# Mutating a minibinder against an HTH hxlR-type domain-containing protein

The target is an HTH hxlR-type domain-containing protein from Micromonosporaceae.

Target sequence: MLQRAHQAIKPKWGREILDILSSEPLRYTDLLVRLGVVAADQPVHSRTFQATLVALTGQGLIEHRTKRVPPDYTLTNSGQRLVVALRHIEAWDQDHLAEQPGKSDSWRT

Starting binder: MSSKKEEKYQKAKKILKKILDIVLNGNDIEDDEDEDEEESDSSENQAIIEAGIDEFVKLWPEFEALEAA

The two are predicted to dock like this:
């Protein structure tokens, strides 16, 4: 089967997974449930979820602690620092919605 | 003001957007983790992410100091 997705949804949920794990480590099923709540109307396909967990782990942002019982996922130091950095900008943007600095989202001119 | 403050804000935001692009666009979801090993790409992305976080951590307090002034 061809993998040529039309520019459909790319693998995502990385930002959301980082946020969820910033509160506490979670095992796979609990993390998936929490992500489903965050995703609301969008389906969370388990292959997308698994691939994102693999990617975040390979990037050093989360750790899959397979030696724990049950195994769980937790943020690494880098993952925690990234979440904190993101929250700084997001909090500033929320407090300053009347200004324009972060709203365009368009980079092309 | 706001030219220097705006420049720092935009730079900080650009750093984080670059990191998020790596995090969100690193892979399409087609394979199990058992099958592929692309460690070299993952290590390179990890280094880029950590360098960006380090730079943001230095830049953001400078932005906040300008905002408070």
């Amino acid at each position: 089967m061809l993998q040529r997705a039309h520019q459909a949804i790319k693998p995502k949920w990385g930002r959301e997974i980082l946020d969820i794990l910033s509160s506490e480590p979670l095992r796979y099923t609990d993390l998936l449930v929490r992500l489903g709540v965050v995703a609301a109307d969008q389906p969370v396909h388990s292959r997308t979820f698994q691939a994102t967990l693999v990617a975040l782990t390979g990037q050093g942002l989360i750790e899959h602690r397979t030696k724990r019982v049950p195994p769980d996922y937790t943020l690494t130091n880098s993952g925690q620092r990234l979440v904190v950095a993101l929250r700084h900008i997001e909090a500033w943007d929320q407090d300053h919605l009347a200004e324009q600095p972060g709203k365009s989202d368009s980079w092309r001119t | 003001m706001s030219s220097k403050k705006e420049e720092k804000y935009q730079k900080a935001k650009k750093i984080l957007k670059k990191i998020l692009d790596i995090v969100l666009n690193g892979n399409d979801i087609e394979d199990d983790e058992d099958e592929d090993e692309e460690e070299s790409d993952s290590s390179e992305n990890q280094a880029i992410i950590e360098a960006g976080i380090d730079e943001f951590v230095k830049l953001w307090p400078e932005f906040e100091a300008l905002e408070a002034a």

All structures and binding effects here are computed predictions, not measurements.

## Ser2 to Met and Trp60 to Ala

This pair is predicted to destabilize the complex greatly. Binder Ser2 has no lasting contact, but Trp60, on the second helix, lies against the target's His88, Ile89 and Trp92. Alanine removes its large ring system, probably explaining why the variant cannot be placed reliably. The starting sequence remains the working design.

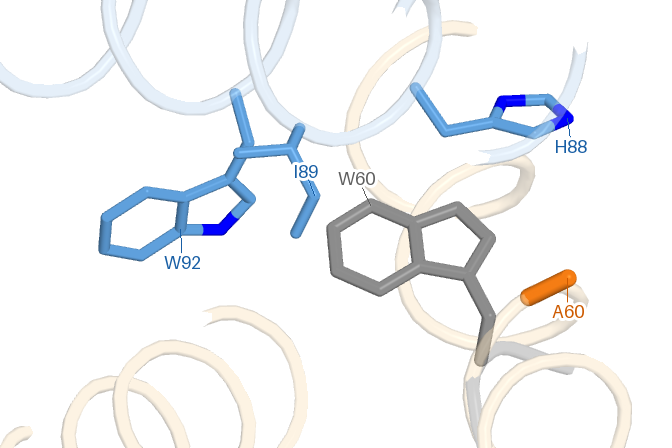
Trp60 to Ala, with the old side chain in gray, the new one in orange, and target His88, Ile89 and Trp92 in blue. Throughout, dashed lines are the polar contacts of just the one model drawn; the text counts only contacts that most of the models share.

## Trp60 to Tyr

Tyrosine at position 60 scores far below the working design, with no convincing binding position. An aromatic ring alone is evidently not enough: the patch around target Trp92 seems to need tryptophan's broader surface.

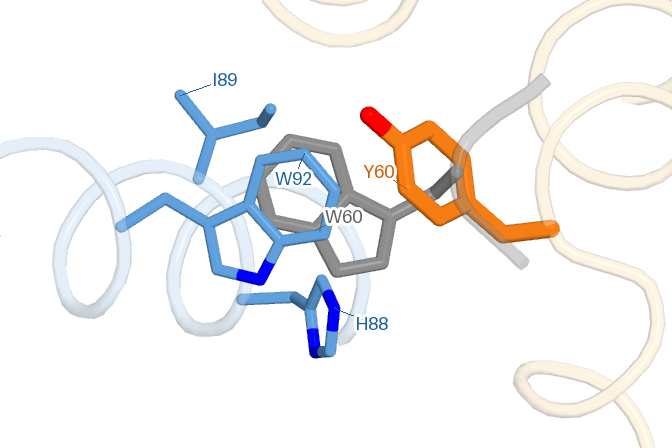
Trp60 to Tyr beside target His88, Ile89 and Trp92.

## Tyr9 to His, Glu30 to Pro and Glu50 to Lys

The calculation strongly disfavors this trio and finds no dependable pose. Tyr9, on the binder's first helix, normally rests against target Trp92 and hydrogen-bonds to Asp93, which the shorter histidine may not reach. Lysine reverses the charge of a residue that hydrogen-bonds to target Ser78, while proline stiffens a loop position with no steady contact. Their effects cannot be separated.

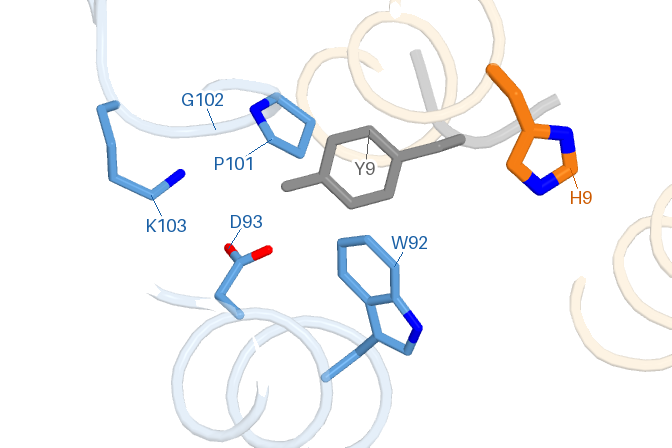
Tyr9 to His, overlaid on the earlier pose near target Trp92 and Asp93.

## Phe56 to Val and Trp60 to Asn

Together these mutations come out far behind in the prediction. The two original rings sit one helical turn apart, covering target Ala85, His88, Ile89 and Trp92. Shrinking both removes much nonpolar surface, a likely reason that no reliable complex emerges.

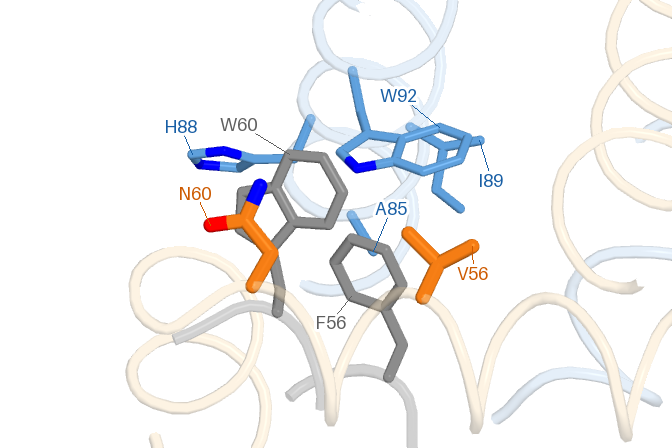
Phe56 to Val and Trp60 to Asn, with target Ala85, His88, Ile89 and Trp92.

## Leu16 to Met, Phe63 to Lys and Glu67 to Phe

This combination is predicted to be very harmful. The binder shifts, and its residue 16 trades target Ile89 for Leu82. Positions 63 and 67 both leave target Trp92, and the hydrogen bond from Glu67 to target His96 disappears. The new lysine only grazes target His88, while the phenylalanine settles against Val84 and His88, apparently a poor exchange.

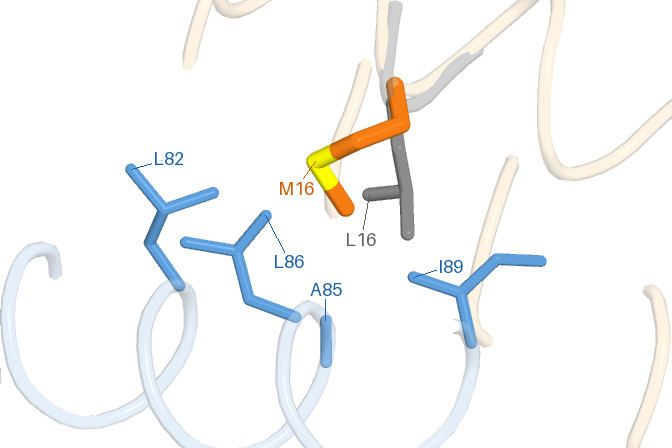
Leu16 to Met among target Leu82, Ala85, Leu86 and Ile89.

## Asn25 to Trp, Ile49 to Tyr and Trp60 to Asn

The variant scores far below the working design and has no trustworthy pose. It adds bulk at binder Asn25, which skims target Lys10, and at Ile49, which fits against target Gln59 and Leu61. Crowding is possible, though losing Trp60 could suffice to explain the result.

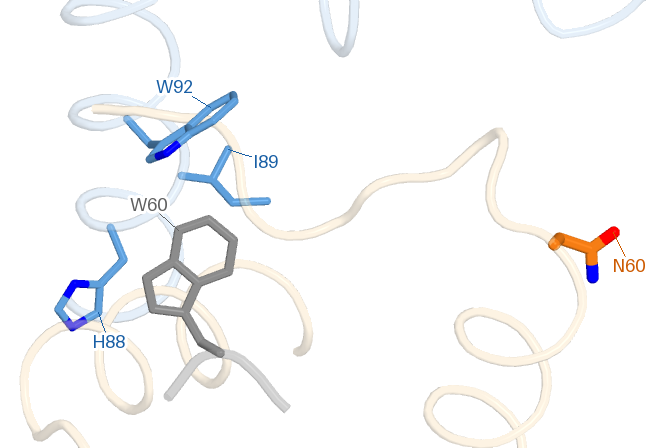
Trp60 to Asn, overlaid on the earlier pose by target His88, Ile89 and Trp92.

## Gly26 to Ala and Val57 to Glu

These two mutations are predicted to stabilize the complex. Valine hardly reaches target Arg81, whereas glutamate forms a salt bridge with it. Ala26 brushes target Ala55 from the binder's loop, and binder Leu20 gains contact with target Trp107. The charge pairing is a plausible cause, though neither mutation is tested alone. Both enter the working design.

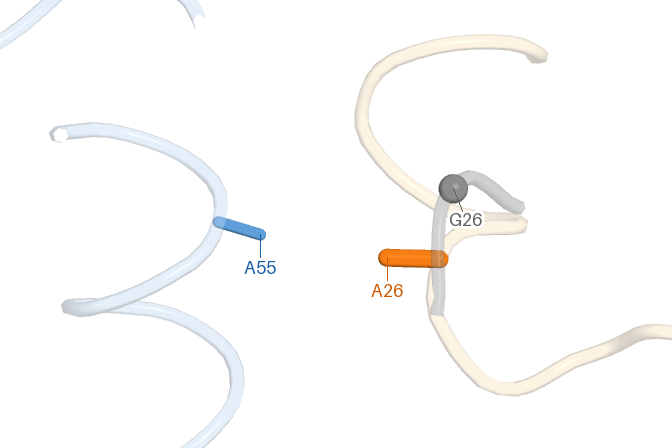
Gly26 to Ala near target Ala55.

## Ala12 to Glu and Glu30 to Tyr

The prediction puts this pair far behind, without a credible pose. Binder Ala12 sits just within reach of target Ile89, so glutamate may force a charge against a nonpolar surface. Glu30 has no regular partner in the working design, leaving the tyrosine's role unclear.

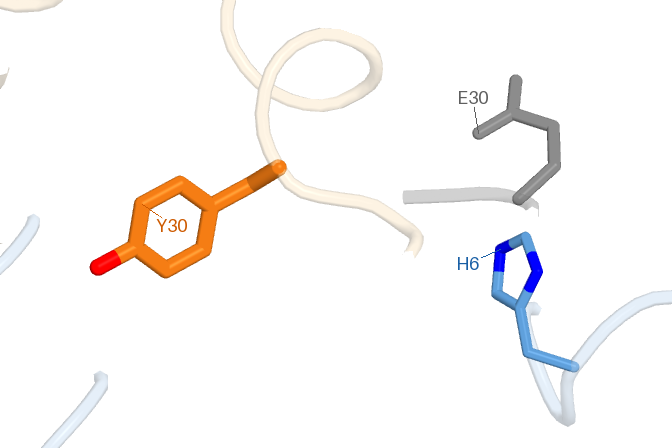
Glu30 to Tyr, overlaid on the earlier pose with target His6.

## Lys13 to Ile and Glu67 to Met

Making these two positions nonpolar is strongly disfavored by the calculation. Binder Lys13 lies along target Ile89 and Trp107 and forms a salt bridge with Asp93; isoleucine keeps only a faint touch on Ile89. The binder shifts, and its Tyr9 also loses its hydrogen bond to Asp93. Methionine preserves packing against target Trp92, so suspicion falls mainly on position 13.

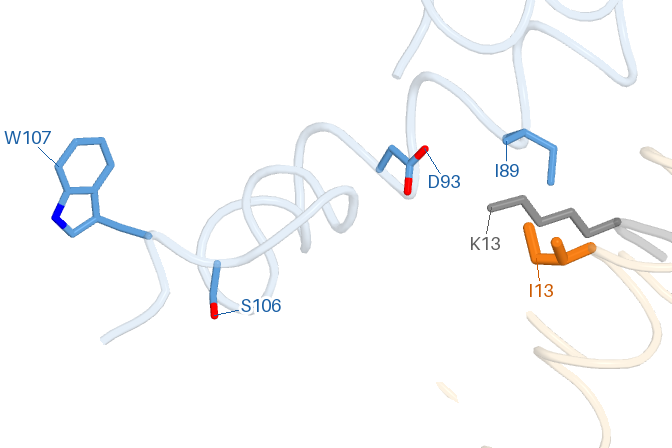
Lys13 to Ile with target Ile89, Asp93, Ser106 and Trp107.

## Val23 to His, Asp32 to Tyr and Glu50 to Tyr

A large destabilization is predicted for this set. His23 gains packing against target Leu56 and a hydrogen bond to Gln59, while binder Tyr32 finds no partner. Tyr50 leans on target Ser78 but gives up glutamate's bonds to Ser78 and Arg81. The binder also moves, separating its Leu20 from target Leu86, so a disturbed overall fit may outweigh the local gains.

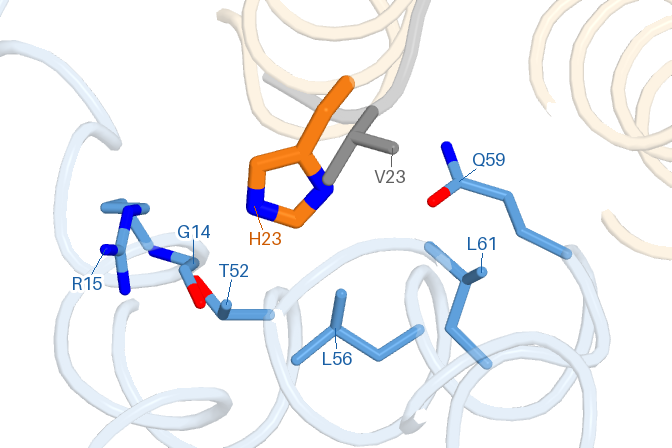
Val23 to His near target Leu56, Gln59 and Leu61.

## Ile22 to Phe and Asp32 to Leu

This variant scores below the working design. Leu32 picks up contact with target Ala51, but position 22 loses its backbone hydrogen bond to target Gln59, and binder Ile49 leaves target Leu61. The bulkier phenylalanine may unsettle this corner.

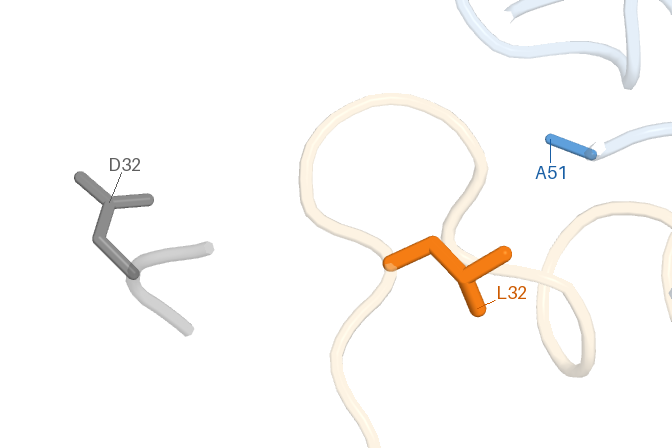
Asp32 to Leu near target Ala51, with the old binder overlaid on the new pose.

## Asn27 to Pro and Gln46 to Lys

The pair is predicted to be harmless but brings no gain, and is not kept. Position 27 stays free of lasting contacts. Lys46 loses a hydrogen bond to the backbone of target Gly58 yet still lies against Gln59 and Gly60, suggesting that bond matters little.

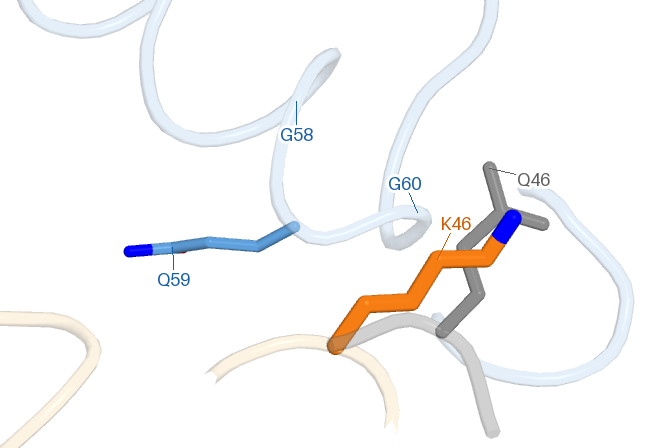
Gln46 to Lys beside target Gly58, Gln59 and Gly60.

## Glu6 to Ile, Val23 to Ile and Ser42 to Leu

These mutations come out ahead in the prediction. Ile23 rests against target Leu61, which valine only grazes. Leu42 covers target Ala55, Gly58 and Gln59, where serine merely skims Gly58. Binder Asn27 also gains a hydrogen bond to target Thr52, while Ile6 makes no steady contact. Better nonpolar filling probably helps, although the credit cannot be divided. All three are carried forward.

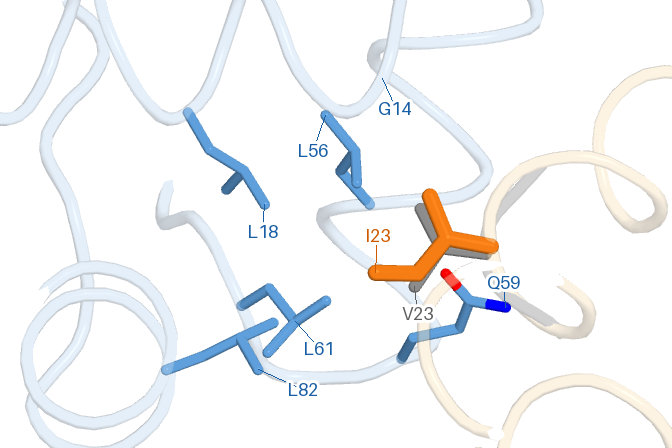
Val23 to Ile among target Leu56, Gln59 and Leu61.

## Glu50 to Gln and Phe63 to Tyr

The calculation disfavors these two substitutions. Gln50 keeps the hydrogen bond to target Ser78 but, being neutral, loses the salt bridge to Arg81. Binder Tyr63 stays against target Trp92 and adds a hydrogen bond, while Leu42 slips off target Gln59. The contacts do not settle which change is responsible.

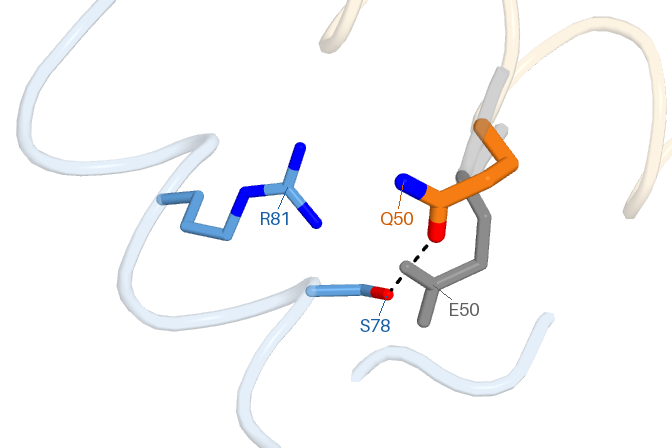
Glu50 to Gln with target Ser78 and Arg81.

## Ser43 to Ala and Glu50 to Ser

This variant scores about level with the working design and is not adopted. Position 43 still just brushes target Gly58, while Ser50 loses the bonds to both target Ser78 and Arg81. That salt bridge therefore looks dispensable, perhaps because binder Asp54 and Glu57 also pair with the arginine.

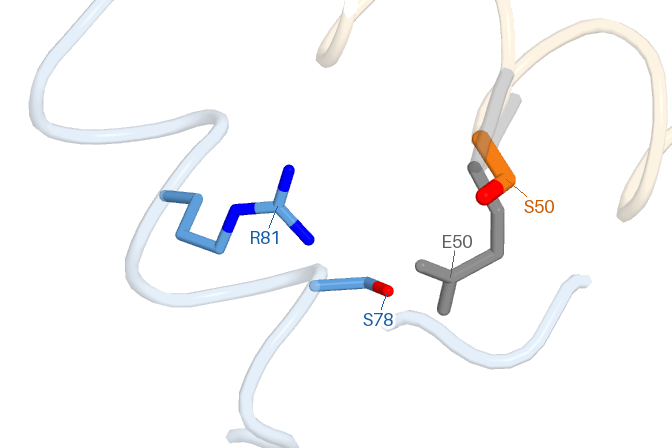
Glu50 to Ser with target Ser78 and Arg81.

## Leu24 to Gly

Glycine at position 24 is predicted to be helpful. Leucine lies against target Lys12, whereas glycine makes backbone-to-backbone hydrogen bonds with target Gly14 and Arg15. As the pose shifts, the backbones of binder Ile23 and Ala26 bond to target Gly14 and Lys12, respectively, although Ile23 leaves target Leu61 and Asn27 leaves target Thr52. Glycine's small size and flexibility probably let the two backbones meet. The mutation joins the working design.

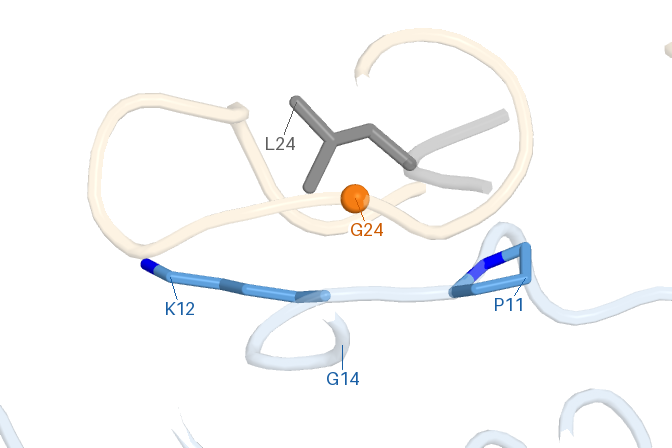
Leu24 to Gly beside target Pro11, Lys12 and Gly14.

## Gly24 to Ser

Serine here is predicted to destabilize the complex. The binder shifts again, regaining contact between its Ile23 and target Leu61 but losing those backbone bonds to target Lys12, Gly14 and Arg15. Since neither serine nor leucine supports the network, it seems to need a backbone shape or close approach that a side chain hinders. Glycine stays.

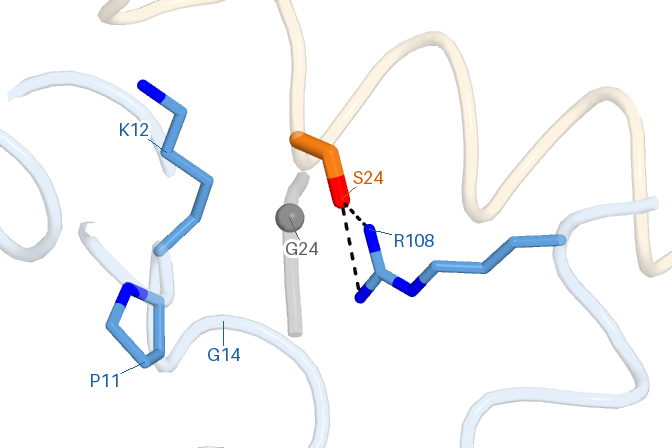
Gly24 to Ser with target Pro11, Lys12, Gly14 and Arg108.

## The resulting design

The best design combines Glu6 to Ile, Val23 to Ile, Leu24 to Gly, Gly26 to Ala, Ser42 to Leu and Val57 to Glu. It scores far above the start, with a confidently modelled interface.

Final binder: MSSKKIEKYQKAKKILKKILDIIGNANDIEDDEDEDEEESDLSENQAIIEAGIDEFEKLWPEFEALEAA

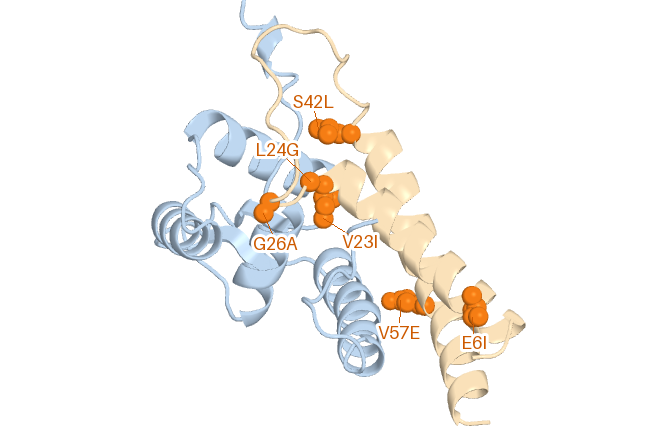
The final complex, with the target in pale blue, the binder in pale orange and mutated side chains as orange spheres.

## What this target wants from a binder

The predictions favor broad nonpolar coverage of the target helix from Leu82 to Trp92. The binder supplies aliphatic Leu16, Ile19, Leu20 and Ile53 and aromatic Tyr9, Phe56, Trp60 and Phe63. Evidence is clearest at position 60, where even tyrosine cannot stand in for tryptophan.

Around this core, favored designs match charges, with binder Lys13 facing target Asp93 and acidic residues at 54 and 57 facing target Arg81. They also carry larger aliphatic side chains at 23 and 42, though these charge and size preferences come from combined mutations. Glycine at 24 is favored on its own, apparently because it allows backbone pairing.

The calculations argue against shrinking the aromatic residues, putting charge at binder positions 12 or 63, or giving position 24 a side chain. A new contact is no guarantee of predicted improvement, especially when established contacts are lost along the way.